# Editing an antibody Fv against Protein C10

The target was Protein C10 from Endopterygota, or possibly one domain of it. The binding site was mostly helical, with a short connecting loop, and mixed hydrophobic side chains with polar and charged ones.

Target sequence: MSYLTNFTNETGKSILVDILKTINLAENSQKITEAKAIAGKEMIAMMQYVFPIVMQIQIDVIKNYGFAANREGLC

Starting Fv: VH: QVQLQQSGPELVKPGASVKMSCKASGYTSTIIFMGWVKQRTGQGLEWIGEILLDYGFTYYNEKFKDKATLTADKSSNTAYMQLSSLTSEDSAVYFCARKGVDHGAAFGYWGQGTTVTVSS VL: DIELTQSPASLSASVGETVTITCRASGNINNYLAWYQQKQGKSPQLLVYKASNLADGVPSRFSGSGSGTQYSLKINSLQPEDFGSYYCQHVLASHSQTFGGGTKLEIK

Backbone model:
């Protein structure tokens, strides 16, 4: 049973909502804002210093849904 | 206000390892990009690598990827560098340096340096 | 990886003179270049960031310029406290954050 077998439109919408909520948590928003201030506004600097942080947040949210879907599959 | 306090000098034997620390204090931001720089006596500066303390993301100069290991403890705002398989070529002063806000990714703050002496 | 060629390696000049130190990159570094001053036995200190912006507390006799692959640090009206070594650094993480070879400035 894989974490992808229970994926639905409602699950996809929930993942997107949780990514947005997690990014907007005060702690994460502050970290992203500070990383932007250190890197500057140019895309190449943003790719090096800011986008990895955002990507890690997305990965962590997706893992939680994959883990939760896996648990449901076991039942 | 922002300070980087490095661990004290190290006298070590060839083939050993050494681990040094760099603690950030003051009104630091919640994001810390910490670089490490080598300087042999009478020589220039060499960038070893850097670590983002919050997430443990590391970037290494290819020259140092098998020599240096960067780690961090975000709860104490401390970065660590371990040097392995020491030779006389590793005798140097090692600086930590932190990227500053609105400094265009430049190293705005520097530690006092940790002297490593590898003696036979 | 981007190589930085800094010149001259050493320089002797009198108080009141104007000196220029150059830094050439092997590829475009998009003005992500910093200049540092290091006095003997001390840690480096940031002078210039993003090629042309003076760090806080740096005297206005210092200036940085350049773009693309060619960058310069100029010191007008050289003062005795300007003695020391100067380094350029390319600071983007996607290109190794290398330093130039350094310039030792000696005051006559």
């Amino acid at each position: 049973m894989s974490y992808l077998t229970n994926f639905t439109n409602e699950t996809g919408k929930s993942i997107l909502v949780d990514i947005l909520k997690t990014i907007n948590l005060a702690e994460n928003s502050q970290k992203i804002t500070e990383a932007k201030a250190i890197a500057g506004k140019e895309m190449i600097a943003m790719m090096q210093y800011v986008f990895p942080i955002v990507m890690q947040i997305q990965i962590d949210v997706i893992k939680n849904y994959g883990f939760a879907a896996n648990r449901e599959g076991l039942c | 206000q922002v300070q980087l306090q490095q661990s004290g000098p190290e006298l070590v034997k060839p083939g050993a390892s050494v681990k040094m620390s760099c603690k950030a204090s003051g009104y630091t931001s919640t994001i810390i990009f910490m670089g490490w720089v080598k300087q042999r006596t009478g020589q220039g500066l060499e960038w070893i690598g850097e670590i983002l303390l919050d997430y443990g993301f590391t970037y290494y100069n290819e020259k140092f990827k098998d020599k240096a290991t960067l780690t961090a403890d975000k709860s104490s705002n401390t970065a660590y560098m371990q040097l392995s398989s020491l030779t006389s070529e590793d005798s140097a002063v090692y600086f930590c340096a932190r990227k500053g806000v609105d400094h265009g990714a430049a190293f705005g703050y520097w530690g006092q340096g940790t002297t490593v002496t590898v003696s036979s | 990886d981007i190589e930085l060629t800094q010149s001259p390696a050493s320089l002797s000049a009198s108080v009141g003179e104007t000196v220029t130190i150059t830094c050439r990159a092997s590829g475009n570094i998009n003005n992500y270049l910093a200049w540092y001053q290091q006095k003997q036995g001390k840690s480096p200190q940031l002078l210039v960031y993003k090629a042309s912006n003076l760090a806080d507390g740096v005297p206005s006799r210092f200036s940085g310029s350049g773009s693309g692959t060619q960058y310069s640090l100029k010191i007008n009206s050289l003062q005795p406290e300007d003695f020391g070594s100067y380094y350029c650094q390319h600071v983007l993480a996607s290109h190794s954050q290398t330093f130039g070879g350094g310039t030792k400035l000696e005051i006559k």

Nothing was assayed: all structures and effects on binding were computed predictions. Each mutant was built from, and compared with, the best design so far, called the template. Numbering is sequential along each chain, and residues without a VH or VL label belong to the target.

## 1. VL Asn30 to Ser

Swapping VL Asn30 to Ser left an equally good predicted binder. The asparagine in CDR-L1 had only grazed Glu42 and Ile44, and serine made no lasting contact. The salt bridge from VL Lys50 to Glu42 also disappeared, at no evident cost. The template was unchanged.

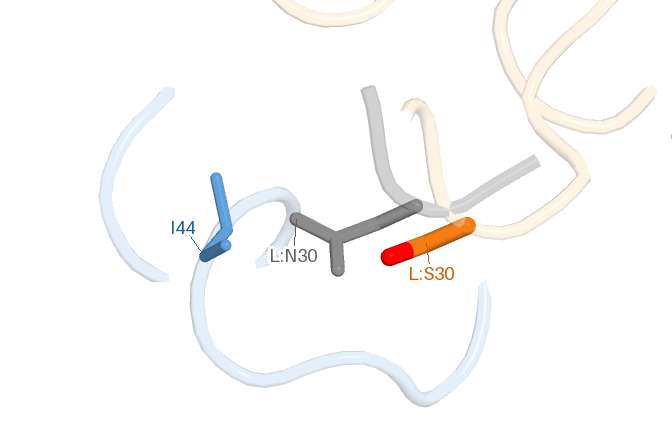
VL Asn30 to Ser near Ile44, with the old side chain gray, the new one orange and the target blue. Here and below, any dashes link polar atoms that lie close in one sampled model; the text follows the consensus of the predictions, so the two can differ.

## 2. VL Val91 to Asn

In predicted binding, VL Val91 to Asn was an improvement and became the template. Both residues hydrogen-bonded to Tyr49 through their backbone. Nearby in CDR-L3, VL Ser94 gained a hydrogen bond to Gln48 and contact with Tyr49, while VL Tyr32 and VL Lys50 lost polar links to Glu42. The benefit may have come indirectly, from a better-seated loop.

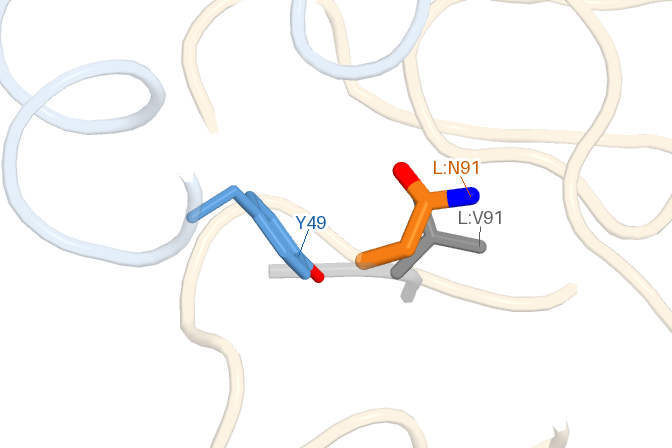
VL Val91 to Asn beside Tyr49.

## 3. VH Lys99 to Leu

Carrying VH Lys99 to Leu, the Fv was predicted to bind worse, and the edit was dropped. Leucine lay against Ile38 and Tyr49, as this CDR-H3 lysine had. However, VL Asn91 and VL Ser94 lost their hold on Tyr49, and VL Leu92 left Ala45. The branched side chain perhaps disturbed CDR-L3, outweighing new packing by CDR-H1.

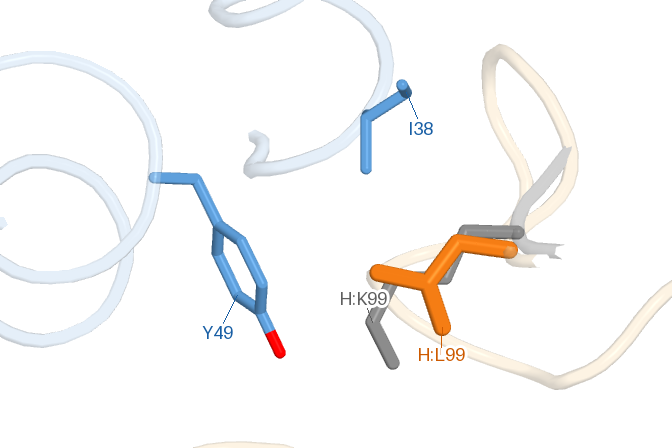
VH Lys99 to Leu beside Ile38 and Tyr49.

## 4. VL Tyr32 to Gln

Changing VL Tyr32 to Gln gave a weaker predicted binder and was not kept. The CDR-L1 tyrosine had rested against Ala39, Glu42 and Ala45 while hydrogen-bonding to the Ala39 backbone. Glutamine sustained none of this, probably because a flexible amide could not replace a broad ring holding a hydroxyl in position.

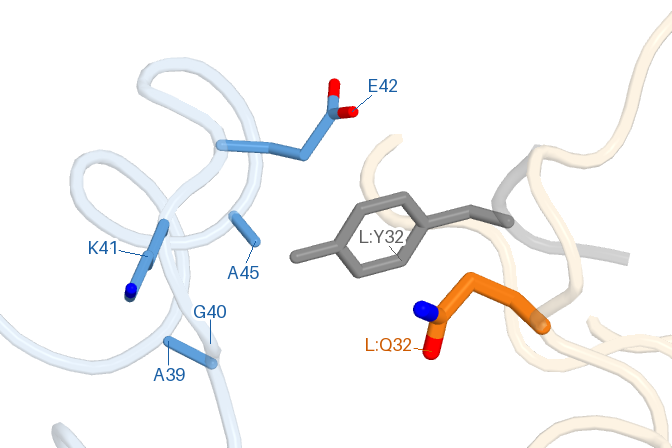
VL Tyr32 to Gln beside Ala39, Gly40, Lys41, Glu42 and Ala45.

## 5. VH Gly100 to Ser, VL Ala93 to Ser and VL Ser94 to Ile

Together, VH Gly100 to Ser, VL Ala93 to Ser and VL Ser94 to Ile improved predicted binding, giving a new template. VH Ser100, like glycine, only brushed Ile38. VL Ser93 added a hydrogen bond to Gln48. VL Ile94 gave up serine's side-chain bond to Gln48 but kept the backbone one, setting a larger hydrophobic group against Gln48 and Tyr49. This division of polar and packing roles may have helped, although no edit was tested alone.

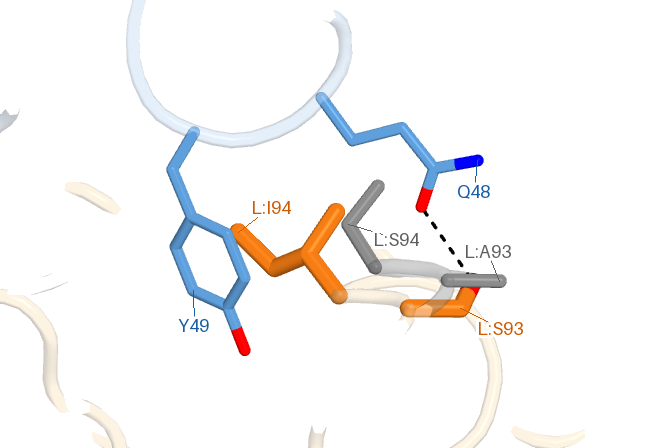
VL Ala93 to Ser and VL Ser94 to Ile beside Gln48 and Tyr49.

## 6. VH Ala105 to Pro

With VH Ala105 to Pro, the Fv was predicted to bind like the template, which was retained. Proline has no amide hydrogen, and the backbone hydrogen bond from CDR-H3 to Ile38 vanished. Its ring lay against Ile38 as well as Tyr49, plausibly compensating.

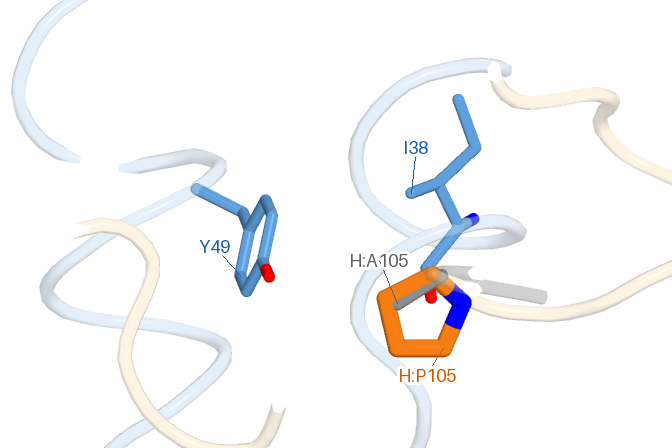
VH Ala105 to Pro beside Ile38 and Tyr49.

## 7. VL Asn30 to Ser

On the current template, VL Asn30 to Ser left predicted binding unchanged and was set aside. Asparagine now hydrogen-bonded to Glu42, whereas serine merely touched it. That bond seemed worth little, as is common where water competes.

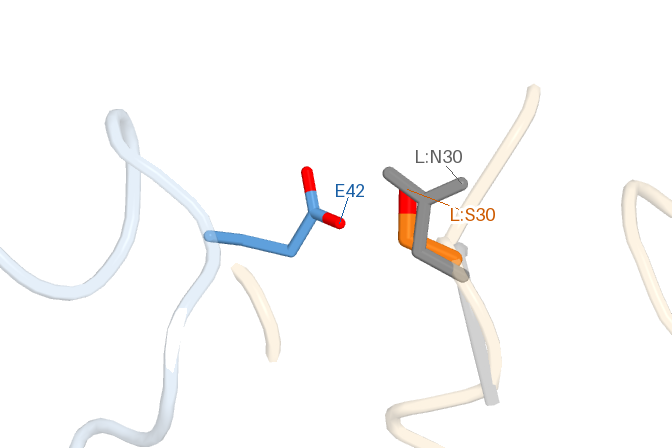
VL Asn30 to Ser beside Glu42.

## 8. VH Phe33 to Tyr

VH Phe33 to Tyr was neither a predicted gain nor a loss, so the template stood. The CDR-H1 ring stayed against Ile38 and Tyr49 and gained a hydrogen bond to the Tyr49 backbone. Lost contact between VH Phe57 and Ile53 may have offset it.

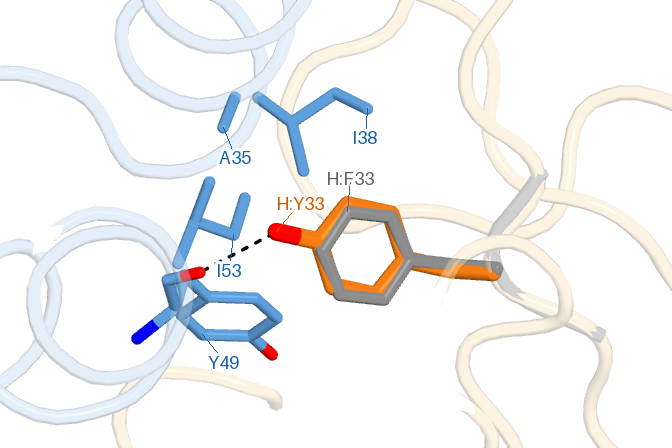
VH Phe33 to Tyr among Ala35, Ile38, Tyr49 and Ile53.

## 9. VH Phe33 to Tyr, VH Ala105 to Pro and VL Asn30 to Ser

Carrying VH Phe33 to Tyr, VH Ala105 to Pro and VL Asn30 to Ser, the mutant matched the template in predicted binding and was not adopted. Each edit repeated its solo behavior: tyrosine reached the Tyr49 backbone, proline traded a hydrogen bond for packing, and serine lost the bond to Glu42. Combining neutral edits revealed no synergy.

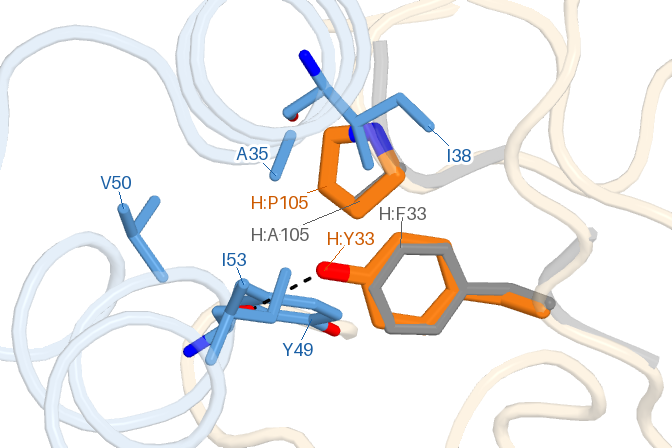
VH Phe33 to Tyr and VH Ala105 to Pro near Ile38, Tyr49 and Ile53.

## 10. VH Leu52 to Val

Swapping VH Leu52 to Val left an equally good predicted binder, and the template remained. The shorter CDR-H2 side chain no longer reached Ile53, but VH Ile31 picked up that contact, perhaps covering the loss.

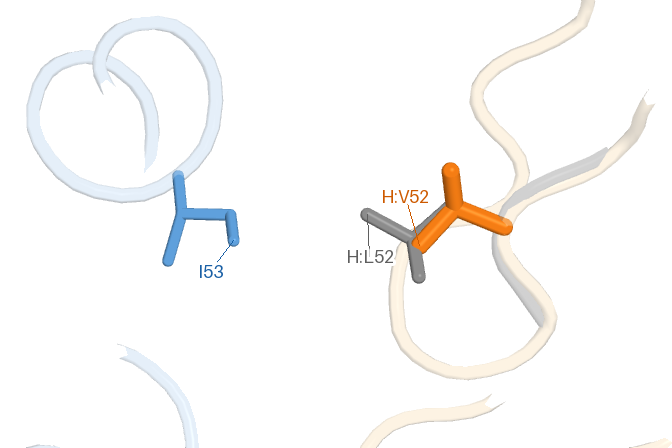
VH Leu52 to Val near Ile53.

## 11. VH Phe33 to Tyr, VH Asp102 to Lys and VH Ala105 to Pro

The combination of VH Phe33 to Tyr, VH Asp102 to Lys and VH Ala105 to Pro made no real difference to predicted binding and was not kept. Tyrosine and proline behaved much as before, with tyrosine also touching Ala35. Neither aspartate nor lysine at VH 102 steadily engaged the target, which probably explained why charge reversal was tolerated.

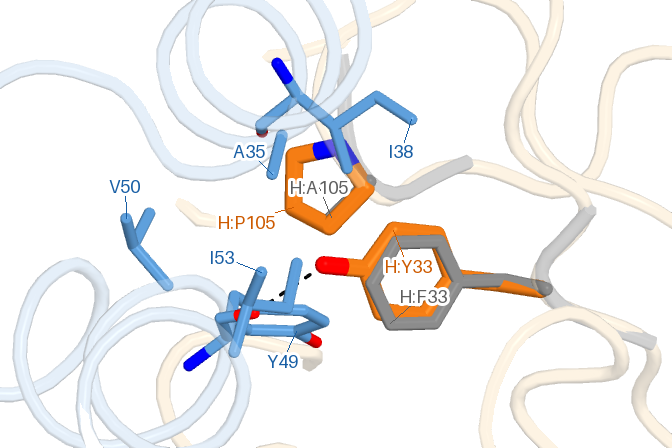
VH Phe33 to Tyr and VH Ala105 to Pro near Ala35, Ile38 and Tyr49.

## 12. VL His95 to Asp

With VL His95 to Asp, the Fv was expected to bind like the template, which stayed. Histidine's packing against Gln48 gave way to a backbone hydrogen bond, while VL Ser93 made the opposite exchange. CDR-L3 apparently just redistributed its contacts.

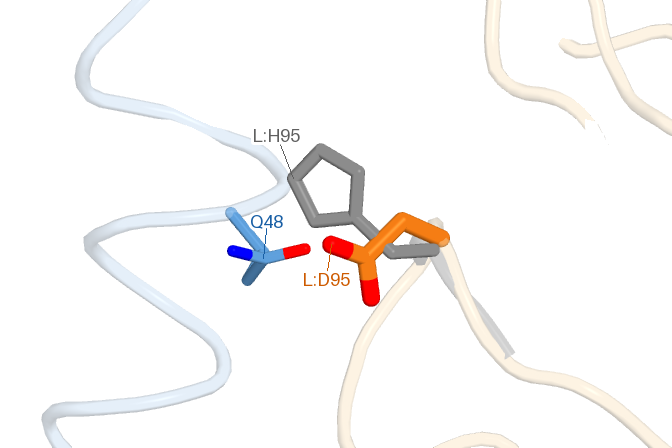
VL His95 to Asp beside Gln48.

## 13. VH Phe57 to Thr, VL Ile94 to His and VL Gln97 to Ile

Introducing VH Phe57 to Thr, VL Ile94 to His and VL Gln97 to Ile gave a far weaker predicted binder, which was discarded. The CDR-H2 phenylalanine had covered Pro52, Ile53 and Gln56; threonine scarcely reached Gln56, and VH Leu52 also left Ile53. VL His94 still met Gln48 and Tyr49, while VL Ile97 lost glutamine's faint contact with Tyr49. Removing the ring was a plausible cause, but the edits were not separated.

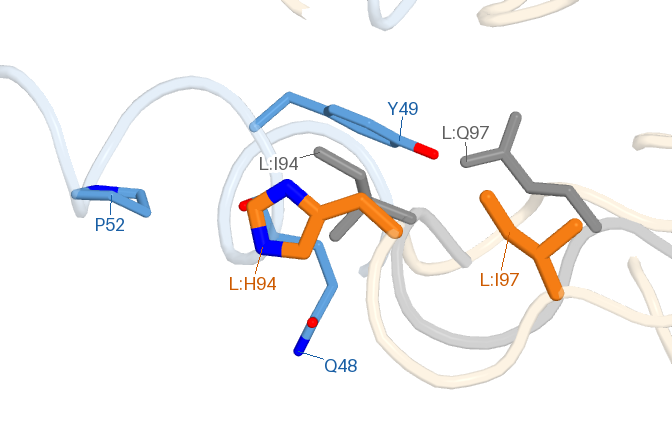
VL Ile94 to His and VL Gln97 to Ile near Gln48, Tyr49 and Pro52.

## 14. VL Lys50 to Gln

VL Lys50 to Gln was neutral for predicted binding and was not carried forward. Its early salt bridge long gone, this CDR-L2 lysine only skimmed Gly40. Glutamine made no stable contact, but there seemed little to lose.

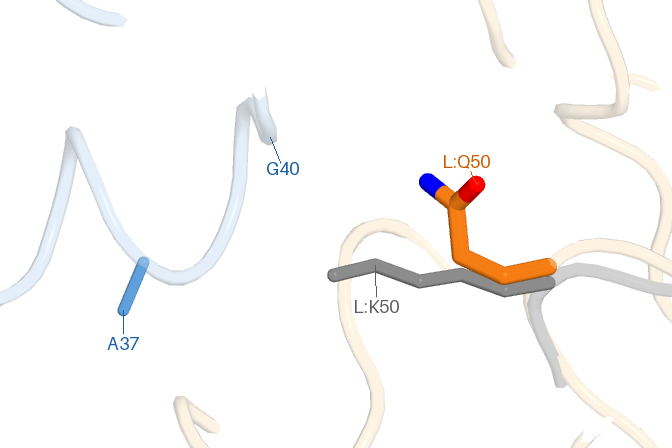
VL Lys50 to Gln near Ala37 and Gly40.

## 15. VH Ser29 to Asp

Carrying VH Ser29 to Asp, the Fv had about the same predicted affinity, and the template stood. The CDR-H1 serine had hardly met Glu34, and aspartate placed a like charge near it. The contacts did not explain why this went unpenalized.

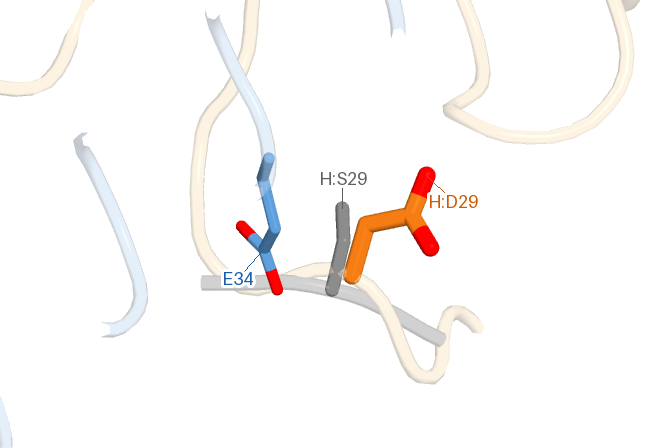
VH Ser29 to Asp near Glu34.

## 16. VH Lys99 to Met, VH Gly104 to Ala and VL Leu92 to Tyr

Combining VH Lys99 to Met, VH Gly104 to Ala and VL Leu92 to Tyr left a much weaker predicted binder, which was rejected. In the template, VH Lys99 lay against Ile38 and Tyr49, VH Gly104 grazed Ala37 and Ile38, and VL Leu92 met Glu42 and Ile44. The mutant could not be placed reliably on the target, so its contacts were unknown and no single edit could be blamed.

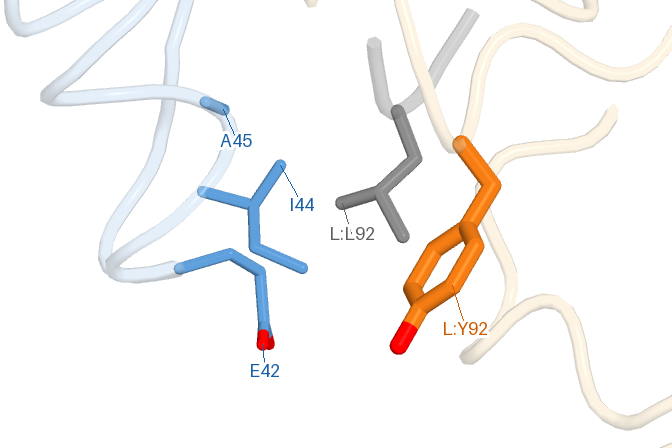
VL Leu92 to Tyr near Glu42, Ile44 and Ala45.

## The final design

Mutant 5 was the best overall, with a confidently modelled interface and far better predicted binding than the starting Fv. It carried VL Val91 to Asn, VL Ala93 to Ser, VL Ser94 to Ile and VH Gly100 to Ser.

Final Fv: VH: QVQLQQSGPELVKPGASVKMSCKASGYTSTIIFMGWVKQRTGQGLEWIGEILLDYGFTYYNEKFKDKATLTADKSSNTAYMQLSSLTSEDSAVYFCARKSVDHGAAFGYWGQGTTVTVSS VL: DIELTQSPASLSASVGETVTITCRASGNINNYLAWYQQKQGKSPQLLVYKASNLADGVPSRFSGSGSGTQYSLKINSLQPEDFGSYYCQHNLSIHSQTFGGGTKLEIK

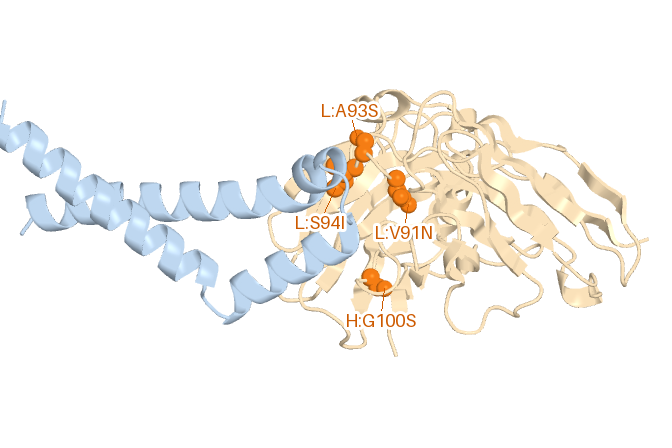
The final complex, with the target pale blue, the Fv pale orange and the changed side chains as orange spheres.

## What the target wants from a binder

The predictions favored close coverage of Ile38 and Tyr49, with an aromatic ring at VH 33 and lysine rather than leucine at VH 99. Along Gln48 and Tyr49, they favored Asn at VL 91 and, as a set with VH Ser100, a small hydroxyl at VL 93 beside a hydrophobic VL 94. The loop from Ala39 to Glu42 preferred tyrosine to glutamine at VL 32, where it offered both a ring and hydrogen bonding.

VH Tyr55 and VH Phe57 covered the patch around Ile53. VH Thr30 and VH Ile31 hydrogen-bonded to Glu34, and VH Asp54 paired with Lys31; of these five positions, only VH 57 was edited.

The predictions argued against replacing VL Tyr32 or VH Lys99 and, less certainly, against shrinking VH Phe57 or enlarging VH Gly104 and VL Leu92. Edits at VL 30, VL 50, VH 29 and VH 102 changed little, and an extra hydrogen bond did not by itself guarantee better predicted binding.